The site on this bacterial cupin asks a binder to satisfy different kinds of chemistry side by side. Its strands and loops present nonpolar side chains that invite burial, charged groups that need water or a polar partner, and glycines that offer little but backbone.

Target sequence: MDNRSHREFHPVDPDDGWQVPSGYPDGIQQKVLAGGLDEGGRRGLRTRLLRFDPGSFTTRPFVHDYWEEVVLVSGDLEVGGQPFTPLTYACRPPGVAHGPFRSVGGCVLFEVHYFGPGEGDPA

Starting nanobody sequence: QVQLQESGGGLVEAGGSLRLSCLGSGLISGFLPMGWFRQAPGKEREFVASISGNGSTTNYADSVKGRFTISRDNAKNTVYLQMSSLKPEDTAVYYCAGSRLGYGTVWGQGTQVTVSS

Modelled complex:
Amino acid sequence: MDNRSHREFHPVDPDDGWQVPSGYPDGIQQKVLAGGLDEGGRRGLRTRLLRFDPGSFTTRPFVHDYWEEVVLVSGDLEVGGQPFTPLTYACRPPGVAHGPFRSVGGCVLFEVHYFGPGEGDPA
Amino acid sequence: QVQLQESGGGLVEAGGSLRLSCLGSGLISGFLPMGWFRQAPGKEREFVASISGNGSTTNYADSVKGRFTISRDNAKNTVYLQMSSLKPEDTAVYYCAGSRLGYGTVWGQGTQVTVSS
Repeated sequence: MDNRSHREFHPVDPDDGWQVPSGYPDGIQQKVLAGGLDEGGRRGLRTRLLRFDPGSFTTRPFVHDYWEEVVLVSGDLEVGGQPFTPLTYACRPPGVAHGPFRSVGGCVLFEVHYFGPGEGDPA
Repeated sequence: QVQLQESGGGLVEAGGSLRLSCLGSGLISGFLPMGWFRQAPGKEREFVASISGNGSTTNYADSVKGRFTISRDNAKNTVYLQMSSLKPEDTAVYYCAGSRLGYGTVWGQGTQVTVSS
């Protein structure tokens, strides 16, 4: 499903569209702003917010087959034991392990996910 | 500048109740979660409760479930912690925490809660 039609400035609804992503604990939720990934087909682009409630954490590092660009936009985040605060940016090629994650005070991340040129691209 | 102000702490007998307030004028948003934490002498700061930006989702530490209620009034820029059935082990300095987009986590100065036996 390609949900990347033009959408001009609009408020982000704070209440709707939050879901716990697969493999995440209940205190961590995503809100997809645009697009979606087809991981089996290795195609698509997803832009989302990822929100940690205060005290949320994961126990294992993550690895995935798509590129991830991430900005920490609010709060605090510990990644692999290293603390970070806004604004902080990460670019992760496919296959790079990252995490585990912890947020004491809660945080919000802005994330873009995509596959590289030619990977899964039908054209 | 982001500032949080806790109030409502004090001395109370076991079984009693207190209501804590956390005022964050101009900085509490319906988008961002807020939390309460506490620190007893000689212990690390521990999570107590959290509330989503619009108040629809709350979480509690097991040690306070059923006794404490977190709520928020975004029109007043205030988050509350209603504490009931207080026990001596609830004695601690209570801190609220929150943030604003583009900013790191902000902590209040804390309010002392002392529960006597």

All structures and binding outcomes described here were predicted by computation, and none was measured at the bench.

At the start, the binder's Phe31 in CDR1 covered a hydrophobic patch formed by target Val12, Pro14, Trp18 and Leu49. Binder Pro33, Phe37, Phe47 and Ser50 gathered around target Pro54, while CDR3 made backbone hydrogen bonds with target Val73 and Gly75.

## Design 1: F31L, N54T, S99T, T105M

Together, F31L, N54T, S99T and T105M were strongly disfavored by the calculation relative to the starting nanobody. They shrank the side chain on the hydrophobic patch and replaced binder Asn54 and Thr105, which had hydrogen-bonded to target Asp15 and Asp76, respectively. No reliable pose emerged, and no single mutation could be blamed.

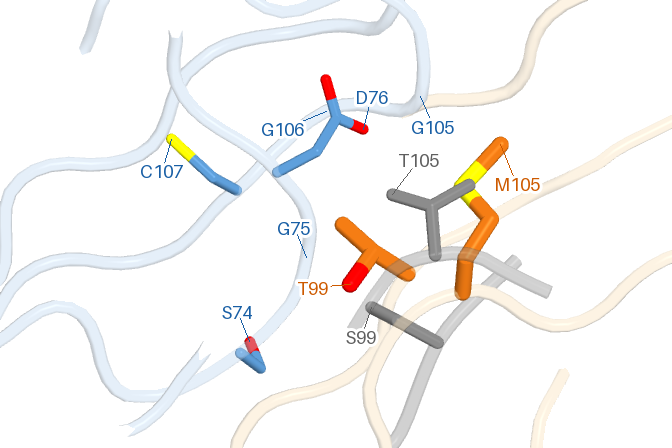
T105M and S99T near target Ser74, Gly75 and Asp76, with old side chains gray, new ones orange and target residues blue. In every panel, a dashed line is a polar contact in that particular model; the text counts only contacts that most of the models share.

## Design 2: S50R

S50R, in CDR2, was computed to be unfavorable. The serine had rested against target Pro54, and the arginine variant could not be placed with confidence. A long, charged side chain may have been hard to accommodate in this arrangement of the interface.

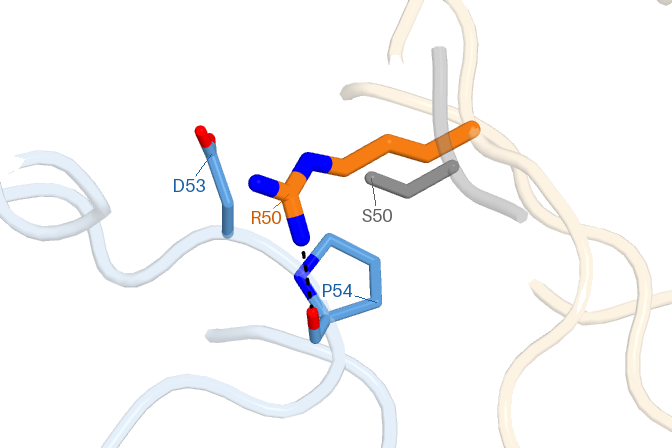
S50R beside target Asp53 and Pro54.

## Design 3: A97V

A97V made the nanobody more likely to bind, by the model. At the base of CDR3, alanine had made no lasting contact, whereas valine reached target Pro54 and Gly105. Its extra methyl groups probably filled a small space between those loops. This became the working design.

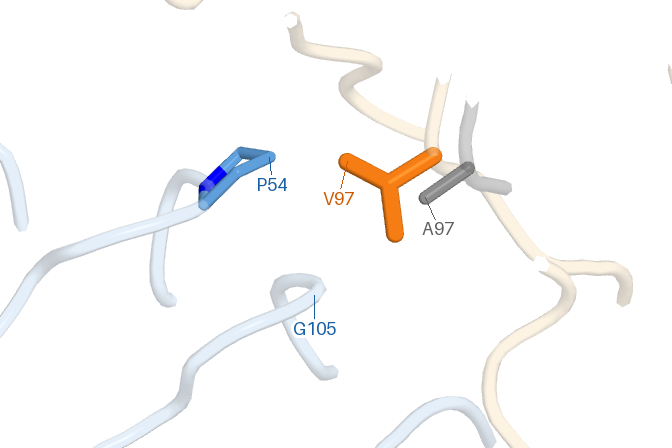
A97V with target Pro54 and Gly105.

## Design 4: T105Q

The calculation disfavored T105Q in CDR3. Threonine had hydrogen-bonded to the side chain and backbone of target Asp76 and touched target Gly105. Glutamine kept the side-chain bond but lost the backbone bond and the glycine contact, and new packing of binder Ser99 against target Ser74 apparently did not compensate. The shorter residue seemed better suited to lying close to the target's main chain.

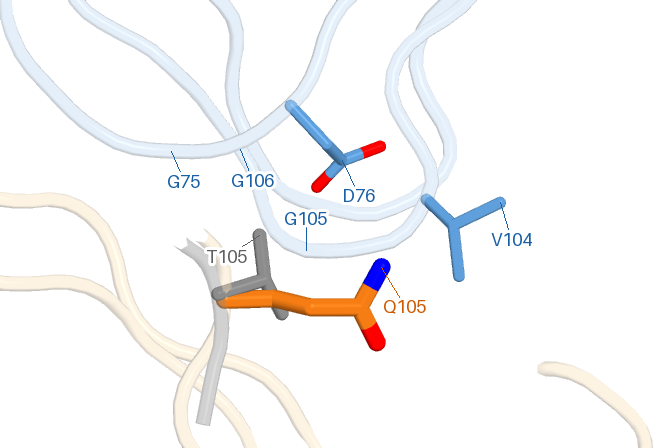
T105Q near target Gly75, Asp76 and Gly105.

## Design 5: F31N

With F31N alone, the nanobody was far less likely to bind, by the model. The phenyl ring had covered target Val12, Pro14, Trp18 and Leu49, and without it no dependable pose was found. A small polar amide presumably left this hydrophobic patch without a partner.

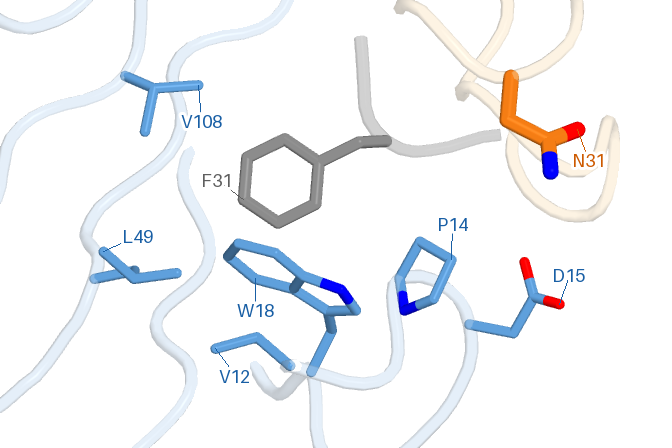
F31N overlaid on the earlier pose, near target Val12, Pro14, Trp18 and Leu49.

## Design 6: P33S, G35E, R100V, Y103D

The set P33S, G35E, R100V and Y103D was computed to be highly unfavorable. Binder Pro33 had lain against target Arg51, Asp53 and Pro54, and binder Tyr103 had shared a backbone hydrogen bond with target Gly75. Losing the proline ring or putting glutamate near target Pro54 could have hurt, but the pose was too uncertain to tell.

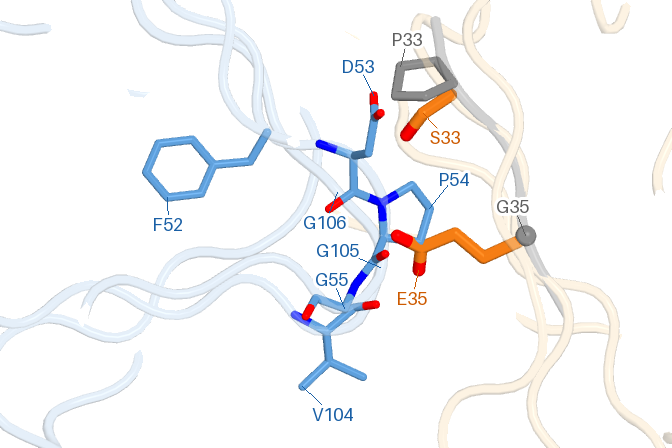
P33S and G35E superimposed on the earlier pose, by target Asp53, Pro54 and Gly105.

## Design 7: F31L, G35H, V97P, S99G

Combining F31L, G35H, V97P and S99G was heavily disfavored by the calculation. The binder gave up both the aromatic ring on the hydrophobic patch and the valine against target Pro54, and it had no convincing placement. Proline may also have distorted the strand leading into CDR3, though its effect was not isolated.

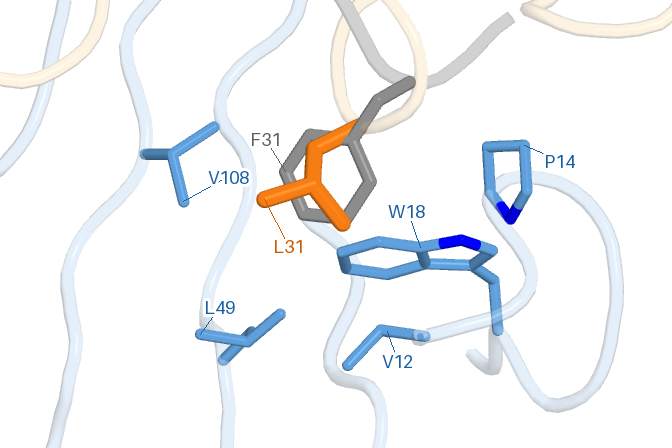
F31L with target Val12, Pro14, Trp18, Leu49 and Val108.

## Design 8: S52D, T57L, V97K, L101E

S52D, T57L, V97K and L101E left the nanobody much less likely to bind, by the model. Of the replaced residues, only Val97 had made substantial contact, with target Pro54 and Gly105. Burying lysine there would plausibly be costly, but with other charges added and no trustworthy pose, the cause remained open.

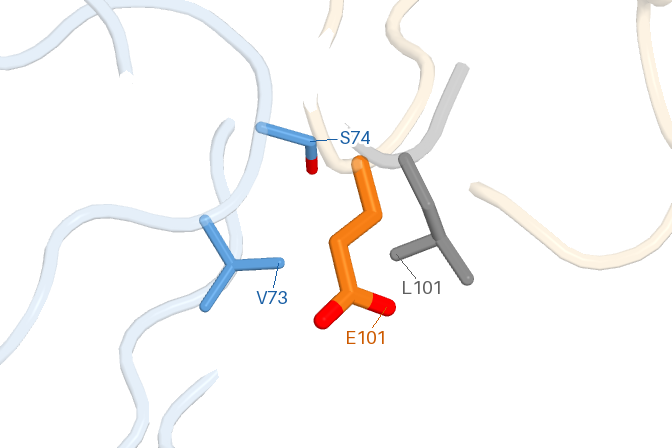
L101E laid onto the earlier pose, beside target Val73 and Ser74.

## Design 9: G30S, F31N, S99N, L101M

G30S, F31N, S99N and L101M were together favored by the calculation and were carried forward. The pose shifted, leaving binder Ser30 and Asn31 without steady contacts. In CDR3, Met101 packed against target Val12, Leu49 and Val108, whereas leucine had only grazed target Val73 and Ser74. Binder Asn99, replacing a marginally engaged serine, hydrogen-bonded to target Ser74 and touched target Gly106.

Elsewhere, binder Thr57 met target Asp26, while binder Pro33, Phe47 and Ser50 lost their packing against target Pro54. Methionine appeared to have taken over the hydrophobic patch, which would explain why F31N was tolerated here but not alone. The gain nevertheless belonged to the whole set.

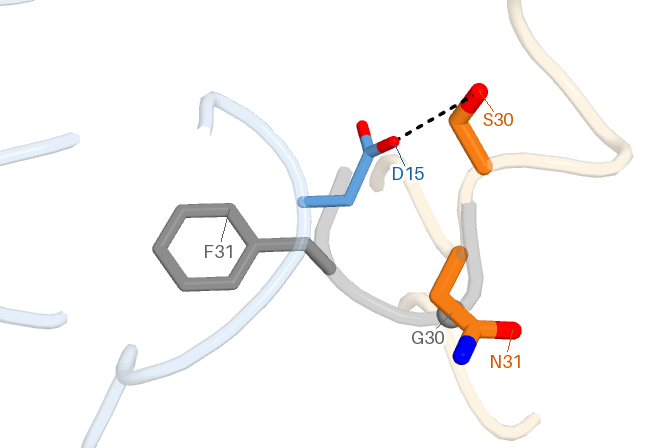
F31N and G30S near target Asp15, with the old binder laid onto the new pose.

## Design 10: N99Y

N99Y was computed to be very unfavorable against the new working design. Asparagine had fitted against target Ser74 and Gly106, hydrogen-bonding to the serine, while tyrosine gave no reliable pose. The ring was probably too large for a position that had accommodated serine and asparagine.

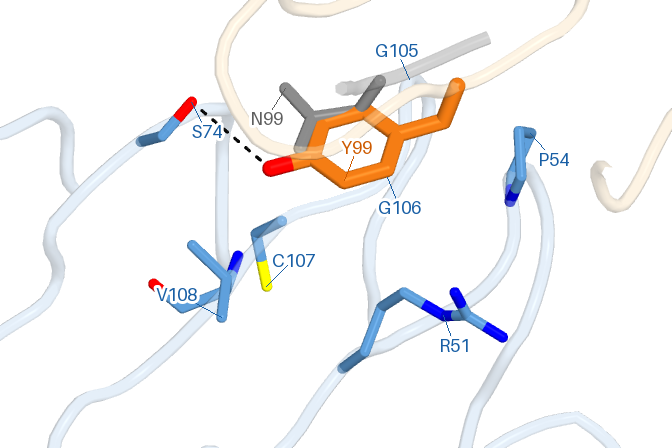
N99Y among target Arg51, Ser74, Gly106 and Val108.

## Design 11: S30R, N31F, P33F, G102L

The calculation strongly disfavored S30R, N31F, P33F and G102L as a group. Among the replaced residues, only Pro33 had held steady contacts, with target Arg51 and Asp53. Every mutation added bulk, and the restored phenylalanine might have competed with binder Met101 for the patch, but there was no credible pose to confirm crowding.

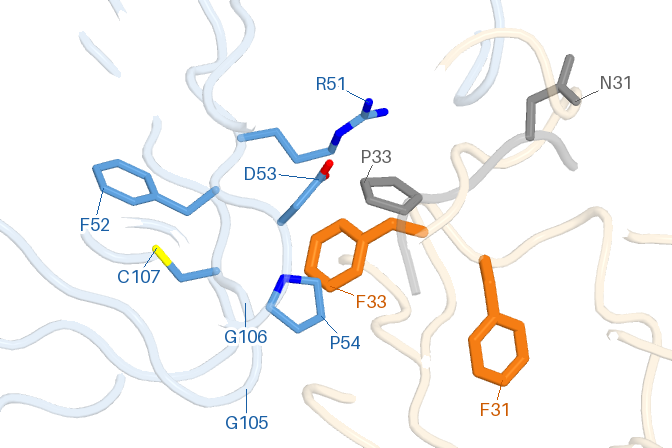
P33F and N31F with target Arg51, Asp53 and Pro54.

## Design 12: L32P, S50R

Paired, L32P and S50R were computed to be favorable, and both entered the working design. Binder Ser50 had by now only brushed target Pro54. Arginine lay along target Asp53 and Ser56 and hydrogen-bonded to the backbone of target Gly55, bringing positive charge near an acidic residue. Binder Pro32 scarcely touched target Asp15, and the leucine before it had made no steady contact. Nearby, however, binder Ser30 gained packing against target Pro14, and the backbone of binder Asn31 bonded to target Asp15.

Proline may have settled CDR1 into a useful shape. Since S50R alone had been disfavored in the starting nanobody, its fit here probably depended on the shifted pose, the proline or both.

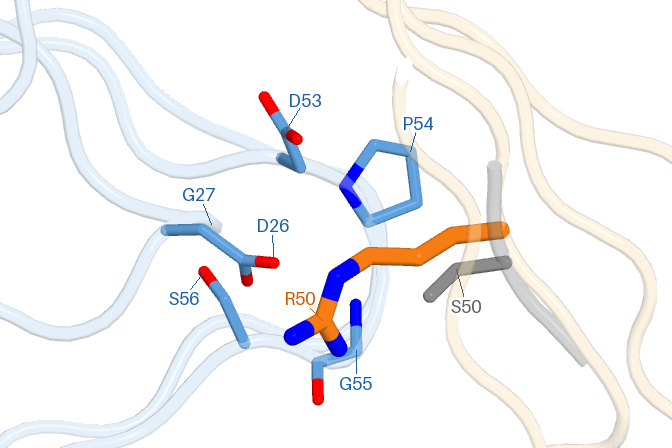
S50R alongside target Asp53, Gly55 and Ser56.

## Design 13: S29A, P32M, R50T, G98R

After S29A, P32M, R50T and G98R, binding was far less likely, by the model. Threonine was presumably too short to reproduce the arginine's contacts with target Asp53, Gly55 and Ser56. The other replaced residues had touched the target only lightly but may have shaped their loops. The complex was too uncertain to separate these effects.

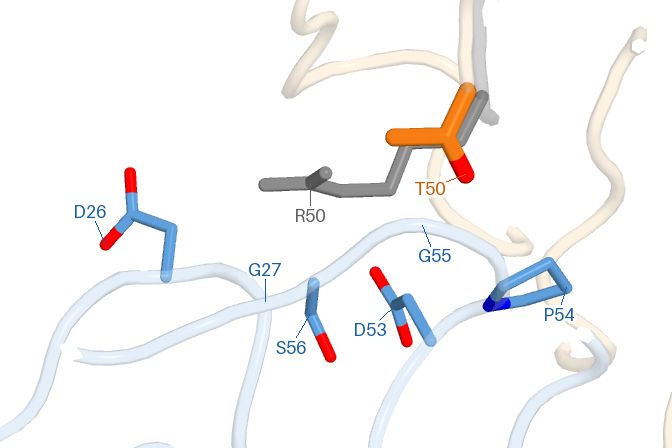
R50T near target Asp53, Gly55 and Ser56.

## Design 14: S30N, G35N

S30N with G35N was sharply disfavored by the calculation. Binder Ser30 had sat against target Pro14, and binder Gly35 had just reached target Pro54. The variant had no well-defined pose, perhaps because one or both positions lacked room for an amide.

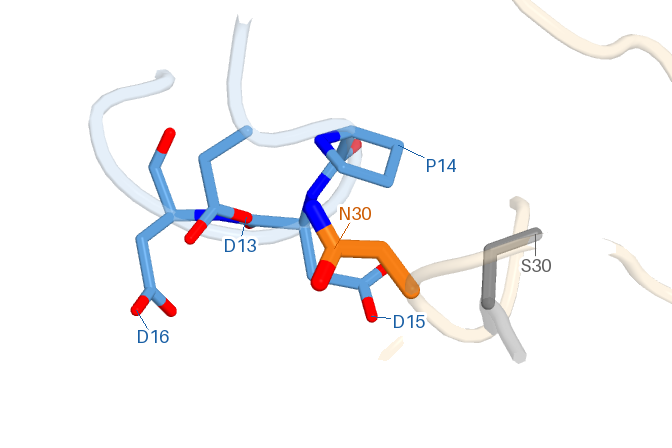
S30N placed on the earlier pose, near target Pro14 and Asp15.

## Design 15: V97L

V97L was computed to be highly unfavorable. Leucine still contacted target Pro54 and Gly105, as valine had. Binder Arg50 gained a hydrogen bond to the backbone of target Pro54, while binder Thr57 lost contact with target Asp26. These modest changes did not explain so large a penalty, although valine's compact shape may have mattered.

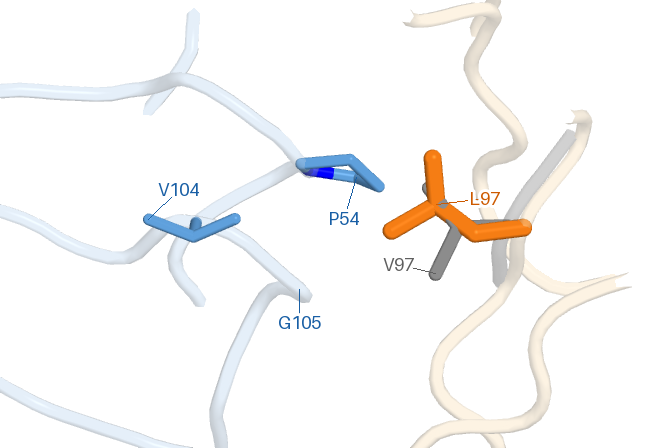
V97L beside target Pro54, Val104 and Gly105.

## Design 16: P32A, R50H

P32A and R50H made the nanobody much less likely to bind, by the model. Histidine hydrogen-bonded to target Asp53 but lacked arginine's reach to target Gly55 and Ser56, and alanine made no steady contact. Although binder Pro33 regained target Pro54, CDR1 lost its hold on target Pro14 and Asp15, and binder Asn99 lost its bond to target Ser74. The proline and arginine together seemed to have supported contacts well beyond their own.

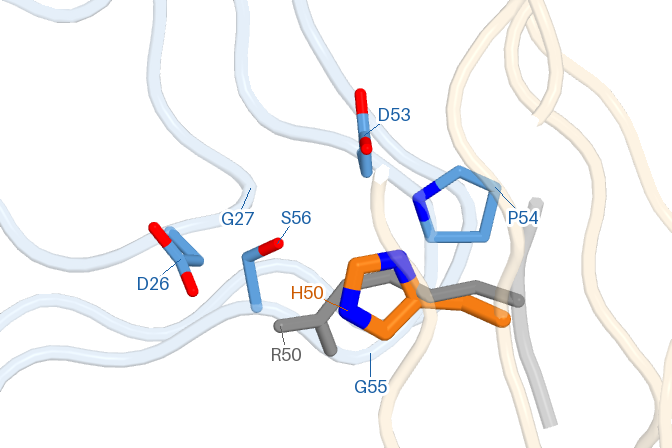
R50H with target Asp53, Pro54, Gly55 and Ser56.

## What this target wants from a binder

Design 12 was the best overall and was strongly favored by the calculation over the start. It carried G30S, F31N, L32P, S50R, A97V, S99N and L101M.

Final sequence: QVQLQESGGGLVEAGGSLRLSCLGSGLISSNPPMGWFRQAPGKEREFVARISGNGSTTNYADSVKGRFTISRDNAKNTVYLQMSSLKPEDTAVYYCVGNRMGYGTVWGQGTQVTVSS

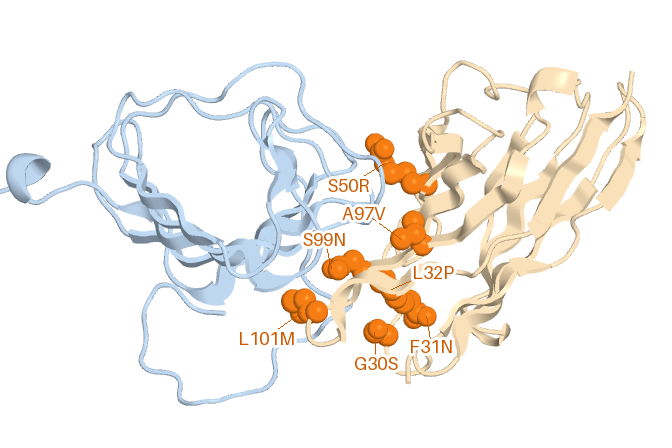
The whole final complex, with the target pale blue, the binder pale orange and side chains that differ from the start as orange spheres.

The predictions favored a substantial nonpolar side chain on the target's hydrophobic patch. Binder Phe31 supplied it first, and in the final design Met101 covered target Pro14, Trp18, Leu49 and Val108. They also favored a compact valine at binder position 97 against target Pro54 and Gly105, with framework Phe37 and Trp107 resting on target Val104.

Around that packing, the preferred binder had Asn99 bonding to target Ser74, Pro33 against target Arg51 and Asp53, and a long Arg50, introduced with Pro32, reaching target Asp53, Gly55 and Ser56. Its small Ser30 and the backbone of its Asn31 engaged target Pro14 and Asp15.

The predictions argued against uncovering the hydrophobic patch without a replacement, enlarging binder Val97, putting a bulky ring at binder position 99 or lengthening binder Thr105. Replacing binder Gly35 was also disfavored, though only ever alongside other mutations. These preferences depended on context, since F31N and S50R were each disfavored alone yet both belonged to the best design.